# Side-chain edits to a minibinder against a PEGA domain-containing protein

The target was a PEGA domain-containing protein from Xanthocytophaga, of which this sequence may represent one domain.

Target sequence: MATPITISAFSDSGWVKVYINGDKVLHGSGTATIELDNGIHFLTYFVQGLPGDNYSVAIVDPPAELWAVKGNLKLNHTTGQHGITI

Starting minibinder, 92 residues: EVTVISEPGIDLTVSTKPRKDDDDGDEITDITAIITVNGKEIVVPLVHPVKYYTLESVKAWVDPKTGYLIVETTYRDKESGKTLTNTFPIKQ

A model of the two together, with the target as the first chain:
Amino acid sequence: MATPITISAFSDSGWVKVYINGDKVLHGSGTATIELDNGIHFLTYFVQGLPGDNYSVAIVDPPAELWAVKGNLKLNHTTGQHGITI
Amino acid sequence: EVTVISEPGIDLTVSTKPRKDDDDGDEITDITAIITVNGKEIVVPLVHPVKYYTLESVKAWVDPKTGYLIVETTYRDKESGKTLTNTFPIKQ
């Protein structure tokens, strides 16, 4: 079975990438919906910009999968990862 | 090149495959961590941003409080020289 997952990403510079299981689903600030089968999936994000830039990456739908990070760049880049179980 | 750390009872292998982003040409690396726990294999596909980071280690263990498999990646930041550690649970 496939579950639609909505991912949102933002950065002040607009430079953010989000990958699910190695496939890029977002390139730039925005929102994307993808379908994930039952099982375990892995999110990776990259952010570039200027020191002080705000960024966020989130799963915003469905309610069972809600997750978010947000922060500020200390240098001009950051990265992170999150596990998704459907 | 990548240090692989696991606790007894967990087999962890890590492979990497360089590639470029189709849209902007950035160099990235696919990381495939294969974790075997109690005879079950979990494939963990991650992406490594090579411009600013060197992947230093991948670690896996079971959190005794939750029973979740925990995966930790440690990157060395090329500009600061400091490490960045990401830890995330796999709920099974």
């Amino acid at each position: 079975m496939a579950t639609p997952i909505t991912i949102s990403a933002f950065s002040d510079s607009g430079w953010v990438k989000v990958y699910i299981n190695g496939d890029k689903v977002l390139h730039g600030s925005g929102t994307a919906t993808i379908e994930l089968d039952n099982g375990i999936h892995f999110l990776t994000y990259f952010v570039q910009g200027l020191p002080g830039d705000n960024y966020s990456v989130a799963i915003v739908d469905p309610p069972a999968e809600l997750w978010a990070v947000k922060g500020n760049l200390k240098l001009n880049h950051t990265t992170g990862q999150h596990g998704i179980t459907i | 090149e990548v240090t692989v750390i696991s606790e007894p009872g967990i087999d962890l292998t890590v492979s990497t495959k360089p590639r470029k982003d189709d849209d902007d040409g950035d160099e990235i690396t696919d990381i495939t961590a294969i974790i075997t726990v109690n005879g079950k294999e979990i494939v963990v596909p991650l992406v490594h941003p090579v411009k600013y980071y060197t992947l230093e280690s991948v670690k896996a263990w079971v959190d005794p409080k939750t029973g979740y498999l925990i995966v930790e990646t440690t990157y060395r930041d090329k500009e600061s020289g400091k490490t960045l550690t990401n830890t995330f649970p796999i709920k099974q």

The site lay mostly on target strands, combining aromatic side chains (Tyr19, Phe42, Phe46), lysines (Lys17, Lys24) and a polar stretch from Asn76 to Gln81. No binder was made or tested; all structures and outcomes were computed. Each variant was built from the running best and compared with it, and edited residues always belong to the binder.

## Leucine 46 to serine and isoleucine 90 to leucine

Leu46, on the binder's fourth strand, packed against target Phe42 and Gln81, and Ile90, on the seventh, against Ile40 and Phe42. The predicted consequence of these edits was weaker binding. Leu90 kept both partners, whereas Ser46 only grazed target Thr44 and Gln81. Lost hydrophobic bulk was a plausible cause, although neither edit was isolated.

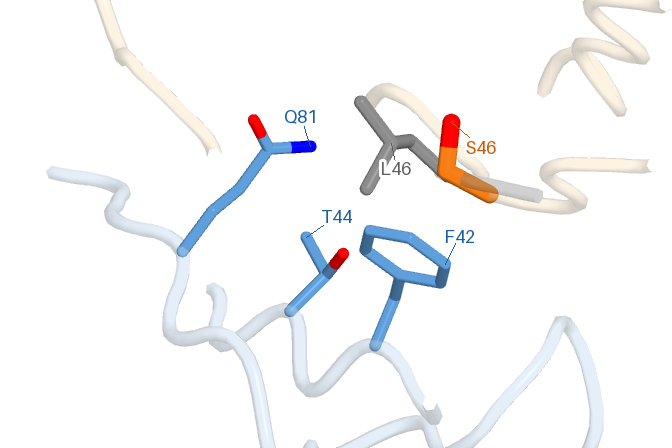
Leucine 46 to serine near target Phe42, Thr44 and Gln81, with the old side chain gray, the new one orange and target residues blue. Each close-up shows one of several predicted models, with close polar atoms joined by dashes; the text goes by what most predictions agree on, which may be fewer bonds.

## Leucine 46 to tyrosine

Leu46 lay against target Phe42 and Gln81. With tyrosine in its place, affinity was expected to decrease. Tyr46 retained only Gln81, and neighboring binder Val47 lost target Thr44 and Phe46, suggesting that the ring fitted poorly.

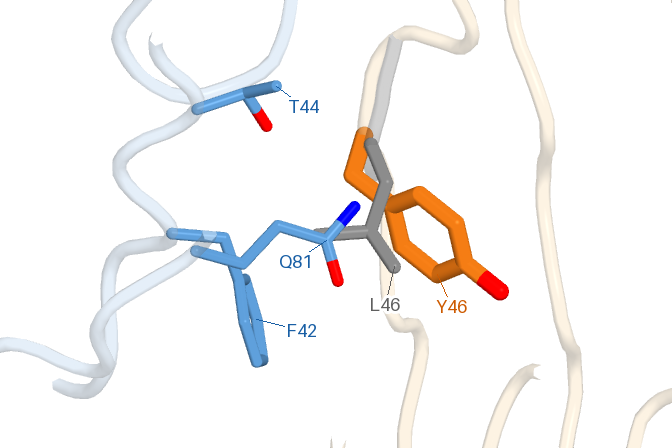
Leucine 46 to tyrosine near target Phe42, Thr44 and Gln81.

## Aspartate 24 to phenylalanine

Asp24, in a binder loop, formed a salt bridge with target Lys17 and touched His27. The computed binding outlook for phenylalanine was negative. Phe24 found no lasting partner, and binder Asp23 lost its bridge to target Lys24. This basic patch probably preferred acidic side chains.

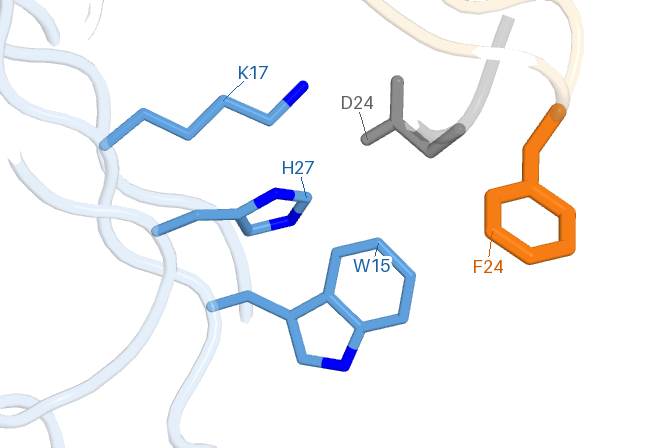
Aspartate 24 to phenylalanine near target Trp15, Lys17 and His27.

## Aspartate 24 to tryptophan

The same aspartate, paired with target Lys17 and touching His27, became tryptophan. When this was modeled, the complex was destabilized. Trp24 packed against target Trp15, Val16, Lys17 and His27 and hydrogen-bonded to His27, but this apparently did not repay the lost charge pair and the packing lost elsewhere.

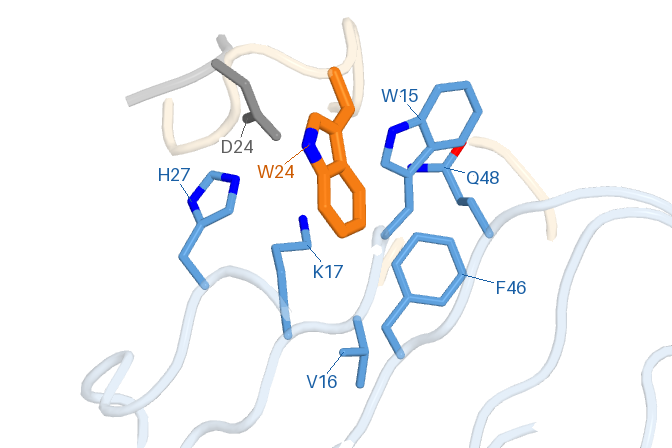
Aspartate 24 to tryptophan near target Trp15, Val16, Lys17, His27, Phe46 and Gln48, with the old binder laid onto the new pose.

## Arginine 19 to leucine and lysine 91 to asparagine

Arg19, on the binder's second strand, hydrogen-bonded to the backbone of target Gly22, while Lys91 made a backbone hydrogen bond to target Thr85. The computed verdict on the pair was strongly destabilizing. Both bonds disappeared, as did the salt bridges from binder Asp21 to target Lys17 and Lys24. These polar losses probably mattered, but could not be apportioned between the edits.

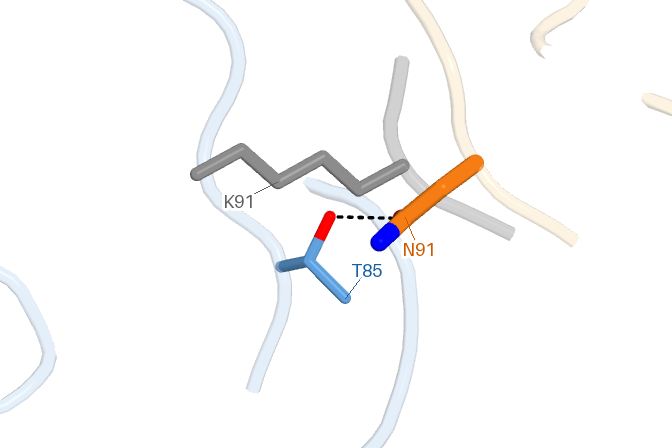
Lysine 91 to asparagine near target Thr85.

## Leucine 46 to histidine

Histidine replaced the leucine that contacted target Phe42 and Gln81. Its predicted effect on binding was unfavorable. His46 hydrogen-bonded to Gln81, but both it and binder Ile90 lost Phe42. A polar bond seemed a poor exchange for nonpolar packing.

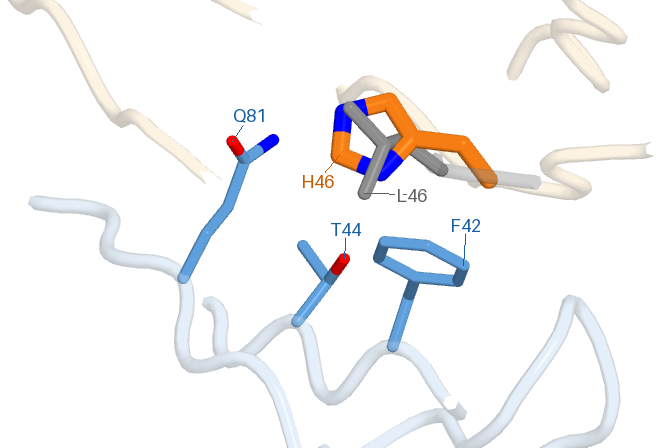
Leucine 46 to histidine near target Phe42, Thr44 and Gln81.

## Leucine 46 to phenylalanine and tyrosine 53 to lysine

Leu46 met target Phe42 and Gln81, and Tyr53, on the binder's fifth strand, covered target His77, Thr78 and Thr79. Binding was predicted to worsen with these edits. The new phenylalanine only brushed Phe42 and Thr44, while Lys53 touched His77 and hydrogen-bonded to Thr79. Diminished packing at either position could have been responsible.

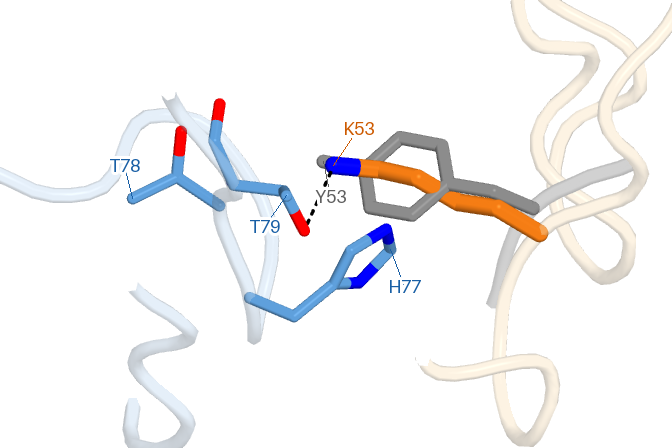
Tyrosine 53 to lysine near target His77, Thr78 and Thr79.

## Isoleucine 28 to leucine

Ile28, on the binder's third strand, rested against target Tyr19 and Phe46. With leucine there, affinity was expected to stay about the same. Leu28 kept only Tyr19, so a similar hydrophobic side chain apparently sufficed. The running best was retained.

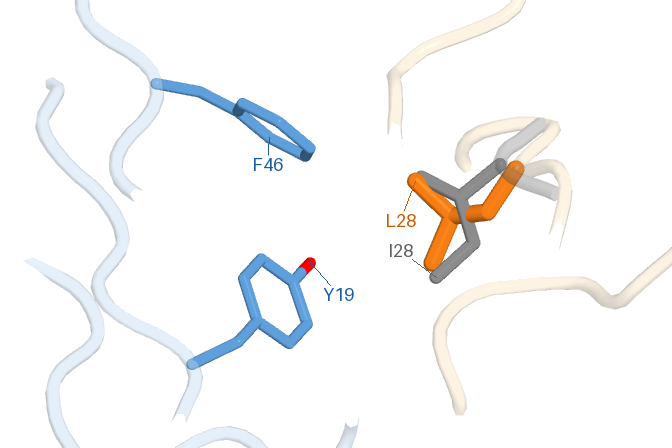
Isoleucine 28 to leucine near target Tyr19 and Phe46.

## Aspartate 21 to asparagine and leucine 84 to proline

Asp21, on the binder's second strand, bridged target Lys17 and Lys24 and hydrogen-bonded to Tyr19; Leu84, on the seventh, grazed target Thr79. The predicted outlook for the pair was negative. Neither new residue held a contact, although binder Asp22 and Asp24 took over Asp21's partners. Either the lost charge or a proline within a strand might explain the decline.

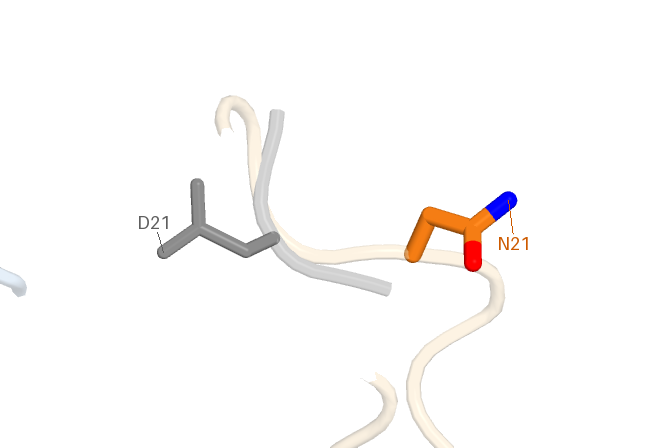
Aspartate 21 to asparagine, with the old binder laid onto the new pose and no target residue close enough to be drawn.

## Proline 45 to lysine

Pro45, on the binder's fourth strand, packed against target Asn21 and Phe42. When lysine was modeled there, the complex was greatly stabilized, and this variant became the running best. Lys45 touched only Asn21, but binder Val47 gained a backbone hydrogen bond to target Thr44, and binder Phe88 reached target Gly83. Proline constrains the backbone and lacks an amide hydrogen, so its replacement may have let the strand settle better.

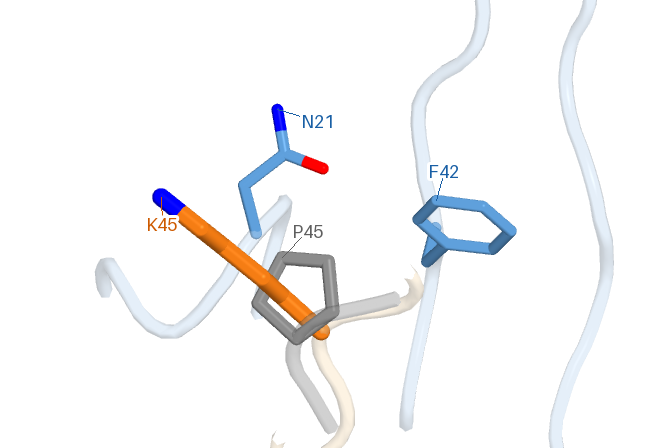
Proline 45 to lysine near target Asn21 and Phe42.

## Phenylalanine 88 to alanine

Phe88, on the binder's seventh strand, spanned target Phe42, Gln81, His82 and Gly83. Alanine was computed to be strongly destabilizing. Ala88 reached only Phe42, and binder Tyr75 lost its hydrogen bond to Gln81. The ring probably filled a space that a methyl group could not.

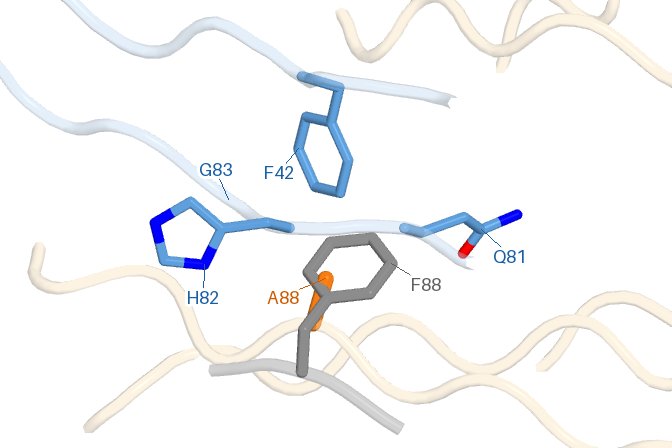
Phenylalanine 88 to alanine near target Phe42, Gln81, His82 and Gly83.

## Lysine 45 to tyrosine and leucine 46 to threonine

Binder Lys45 touched target Asn21, and Leu46 now packed only against Gln81. The predicted effect of replacing both was highly unfavorable. Tyr45 kept Asn21 and Thr46 hydrogen-bonded to target Thr44 and Gln81, while the backbone bond of binder Val47 moved from Thr44 to Gln81. The strand may have shifted, though neither edit could be singled out.

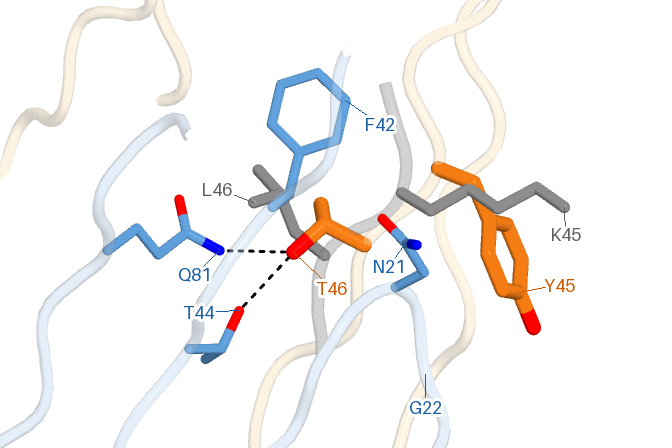
Lysine 45 to tyrosine and leucine 46 to threonine near target Asn21, Gly22, Phe42, Thr44 and Gln81.

## Threonine 87 to lysine

Thr87, on the binder's seventh strand, had no persistent target contact. The modeled consequence of lysine was poorer binding. Lys87 also made none, but binder Tyr52, Thr73 and Tyr75 lost contacts with target Gln48, Gln81 and Thr79, respectively. The effect was presumably indirect, perhaps reflecting threonine's preference for strands.

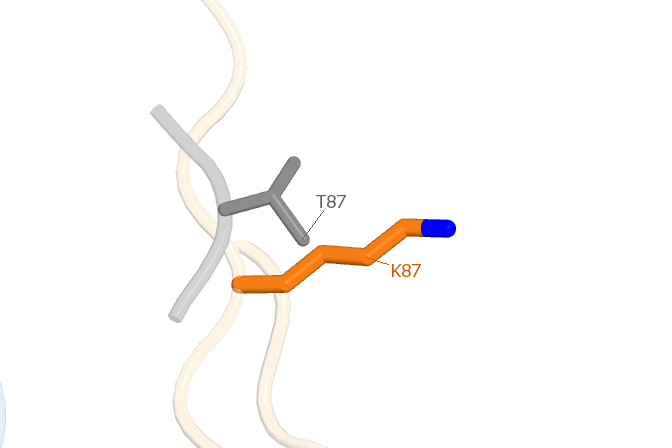
Threonine 87 to lysine, with no target residue close enough to be drawn.

## Lysine 45 to alanine

Binder Lys45 lay against target Asn21. With alanine instead, affinity was expected to fall. Ala45 still touched Asn21, while the same three distant contacts were lost as in the preceding variant. Lysine's length or charge therefore seemed to contribute beyond the removal of proline, although its contacts did not show how.

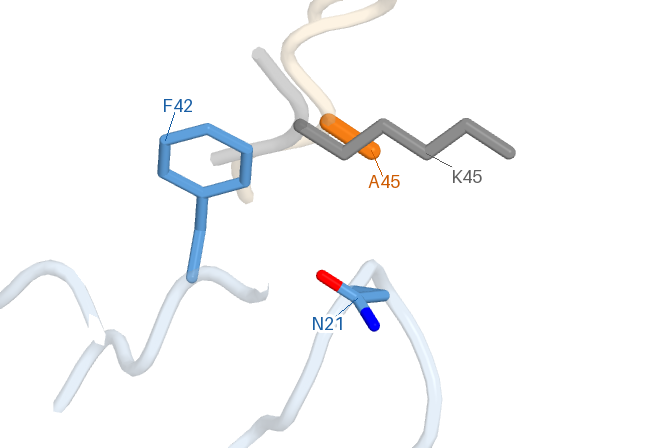
Lysine 45 to alanine near target Asn21 and Phe42.

## Glutamate 79 to glutamine

Glu79, in a binder loop, packed against target His77. The computed outlook for glutamine was neutral, and the running best stood. Gln79 kept His77 and added target Leu75, suggesting that the negative charge was dispensable.

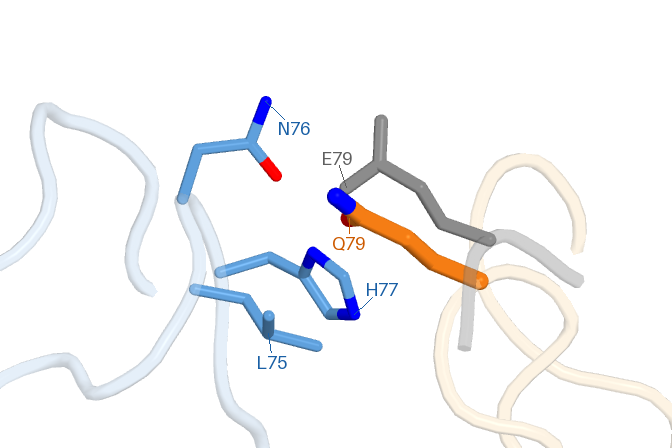
Glutamate 79 to glutamine near target Leu75, Asn76 and His77.

## Histidine 48 to tyrosine and proline 49 to arginine

On the binder's fourth strand, His48 grazed target Phe46, and Pro49 packed against Phe46 and Thr79. When both edits were modeled, the complex was stabilized, giving a new running best. Tyr48 remained marginal, whereas Arg49 packed against target Trp15 and Phe46 and hydrogen-bonded to Gln48. Arginine suits aromatic and polar neighbors alike and may have offset the loss of binder Val47's backbone bond, but it was not examined alone.

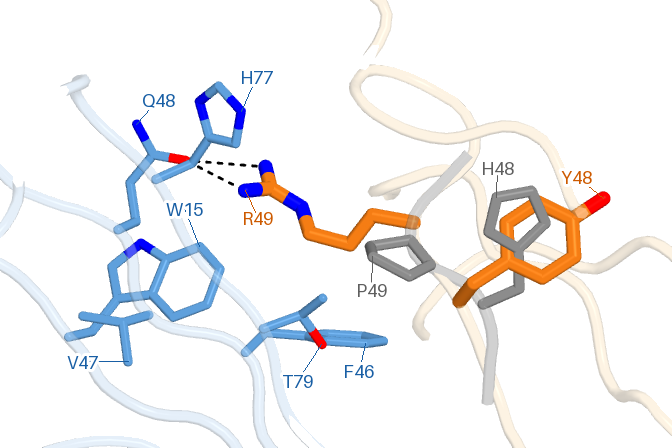
Histidine 48 to tyrosine and proline 49 to arginine near target Trp15, Phe46, Val47, Gln48, His77 and Thr79.

## Valine 47 to glycine and tyrosine 48 to phenylalanine

Binder Val47 packed against target Tyr19, Gly22 and Phe46, the last of which Tyr48 skimmed. The computed verdict on these edits was destabilizing. Both new residues made only glancing contacts, and binder Arg49 lost its bond to target Gln48. Glycine's missing side chain and flexibility offered the likelier explanation, though it was not isolated.

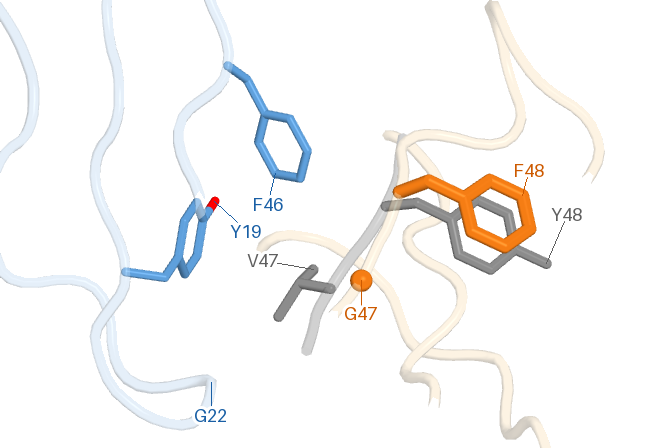
Valine 47 to glycine and tyrosine 48 to phenylalanine near target Tyr19, Gly22 and Phe46.

## Tyrosine 52 to glycine and glutamate 79 to glutamine

Binder loop residues Tyr52 and Glu79 both touched target His77, and Tyr52 also hydrogen-bonded to Asn76. The predicted effect was roughly null, leaving the running best unchanged. Gly52 scarcely reached His77, while Gln79 packed against target Leu75 and Asn76 and bonded to the Asn76 backbone. Either the tyrosine contributed little or glutamine compensated for it.

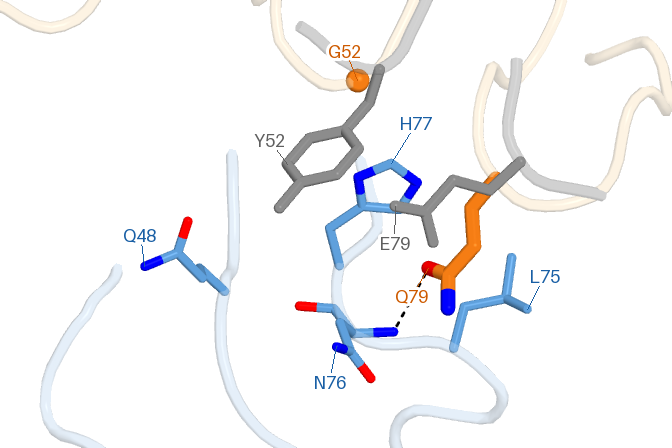
Tyrosine 52 to glycine and glutamate 79 to glutamine near target Gln48, Leu75, Asn76 and His77.

## Tyrosine 53 to aspartate

Binder Tyr53 lay across target His77 and Thr79. Binding was predicted to weaken with aspartate. Asp53 touched and hydrogen-bonded to Thr79 but lost His77, and binder Thr73 lost its bond to target Gln81. Consistent with the earlier lysine variant, this surface seemed to prefer a broad ring to a charged side chain.

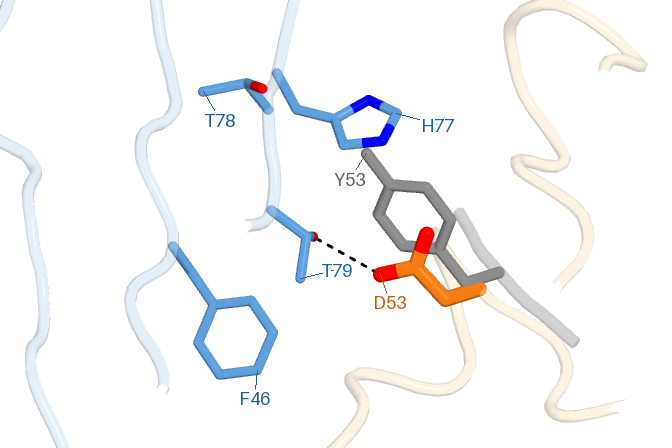
Tyrosine 53 to aspartate near target Phe46, His77, Thr78 and Thr79.

## The final design and what the target favored

The best design carried proline 45 to lysine, histidine 48 to tyrosine and proline 49 to arginine. Its interface was modeled with confidence, and its predicted binding was far better than that of the start.

Final sequence: EVTVISEPGIDLTVSTKPRKDDDDGDEITDITAIITVNGKEIVVKLVYRVKYYTLESVKAWVDPKTGYLIVETTYRDKESGKTLTNTFPIKQ

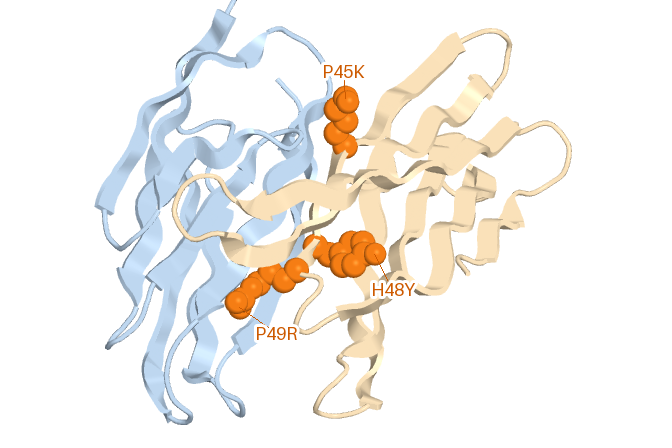
The final complex, with the target pale blue, the binder pale orange and side chains that differ from the start as orange spheres.

The predictions favored nonpolar packing at the center: binder Phe88 and Leu46 against target Phe42 and Gln81, and binder Val47 with isoleucine or leucine at 28 against target Tyr19. On the fourth strand they preferred lysine at 45 to proline or alanine, and Tyr48 with Arg49, which faced target Trp15, Phe46 and Gln48. At the margins they favored binder Asp24, and probably Asp21, opposite the target's lysines, and binder Tyr53 over target His77 and Thr79. Binder positions 52 and 79 appeared more tolerant.

The predictions argued against shrinking Phe88, placing polar or aromatic residues at 46, putting aromatics at 24 or charges at 53, and replacing Thr87 with lysine. Paired edits also suggested keeping Arg19, Val47 and Lys91. New hydrogen bonds generally did not make up for lost packing or charge pairing in the models.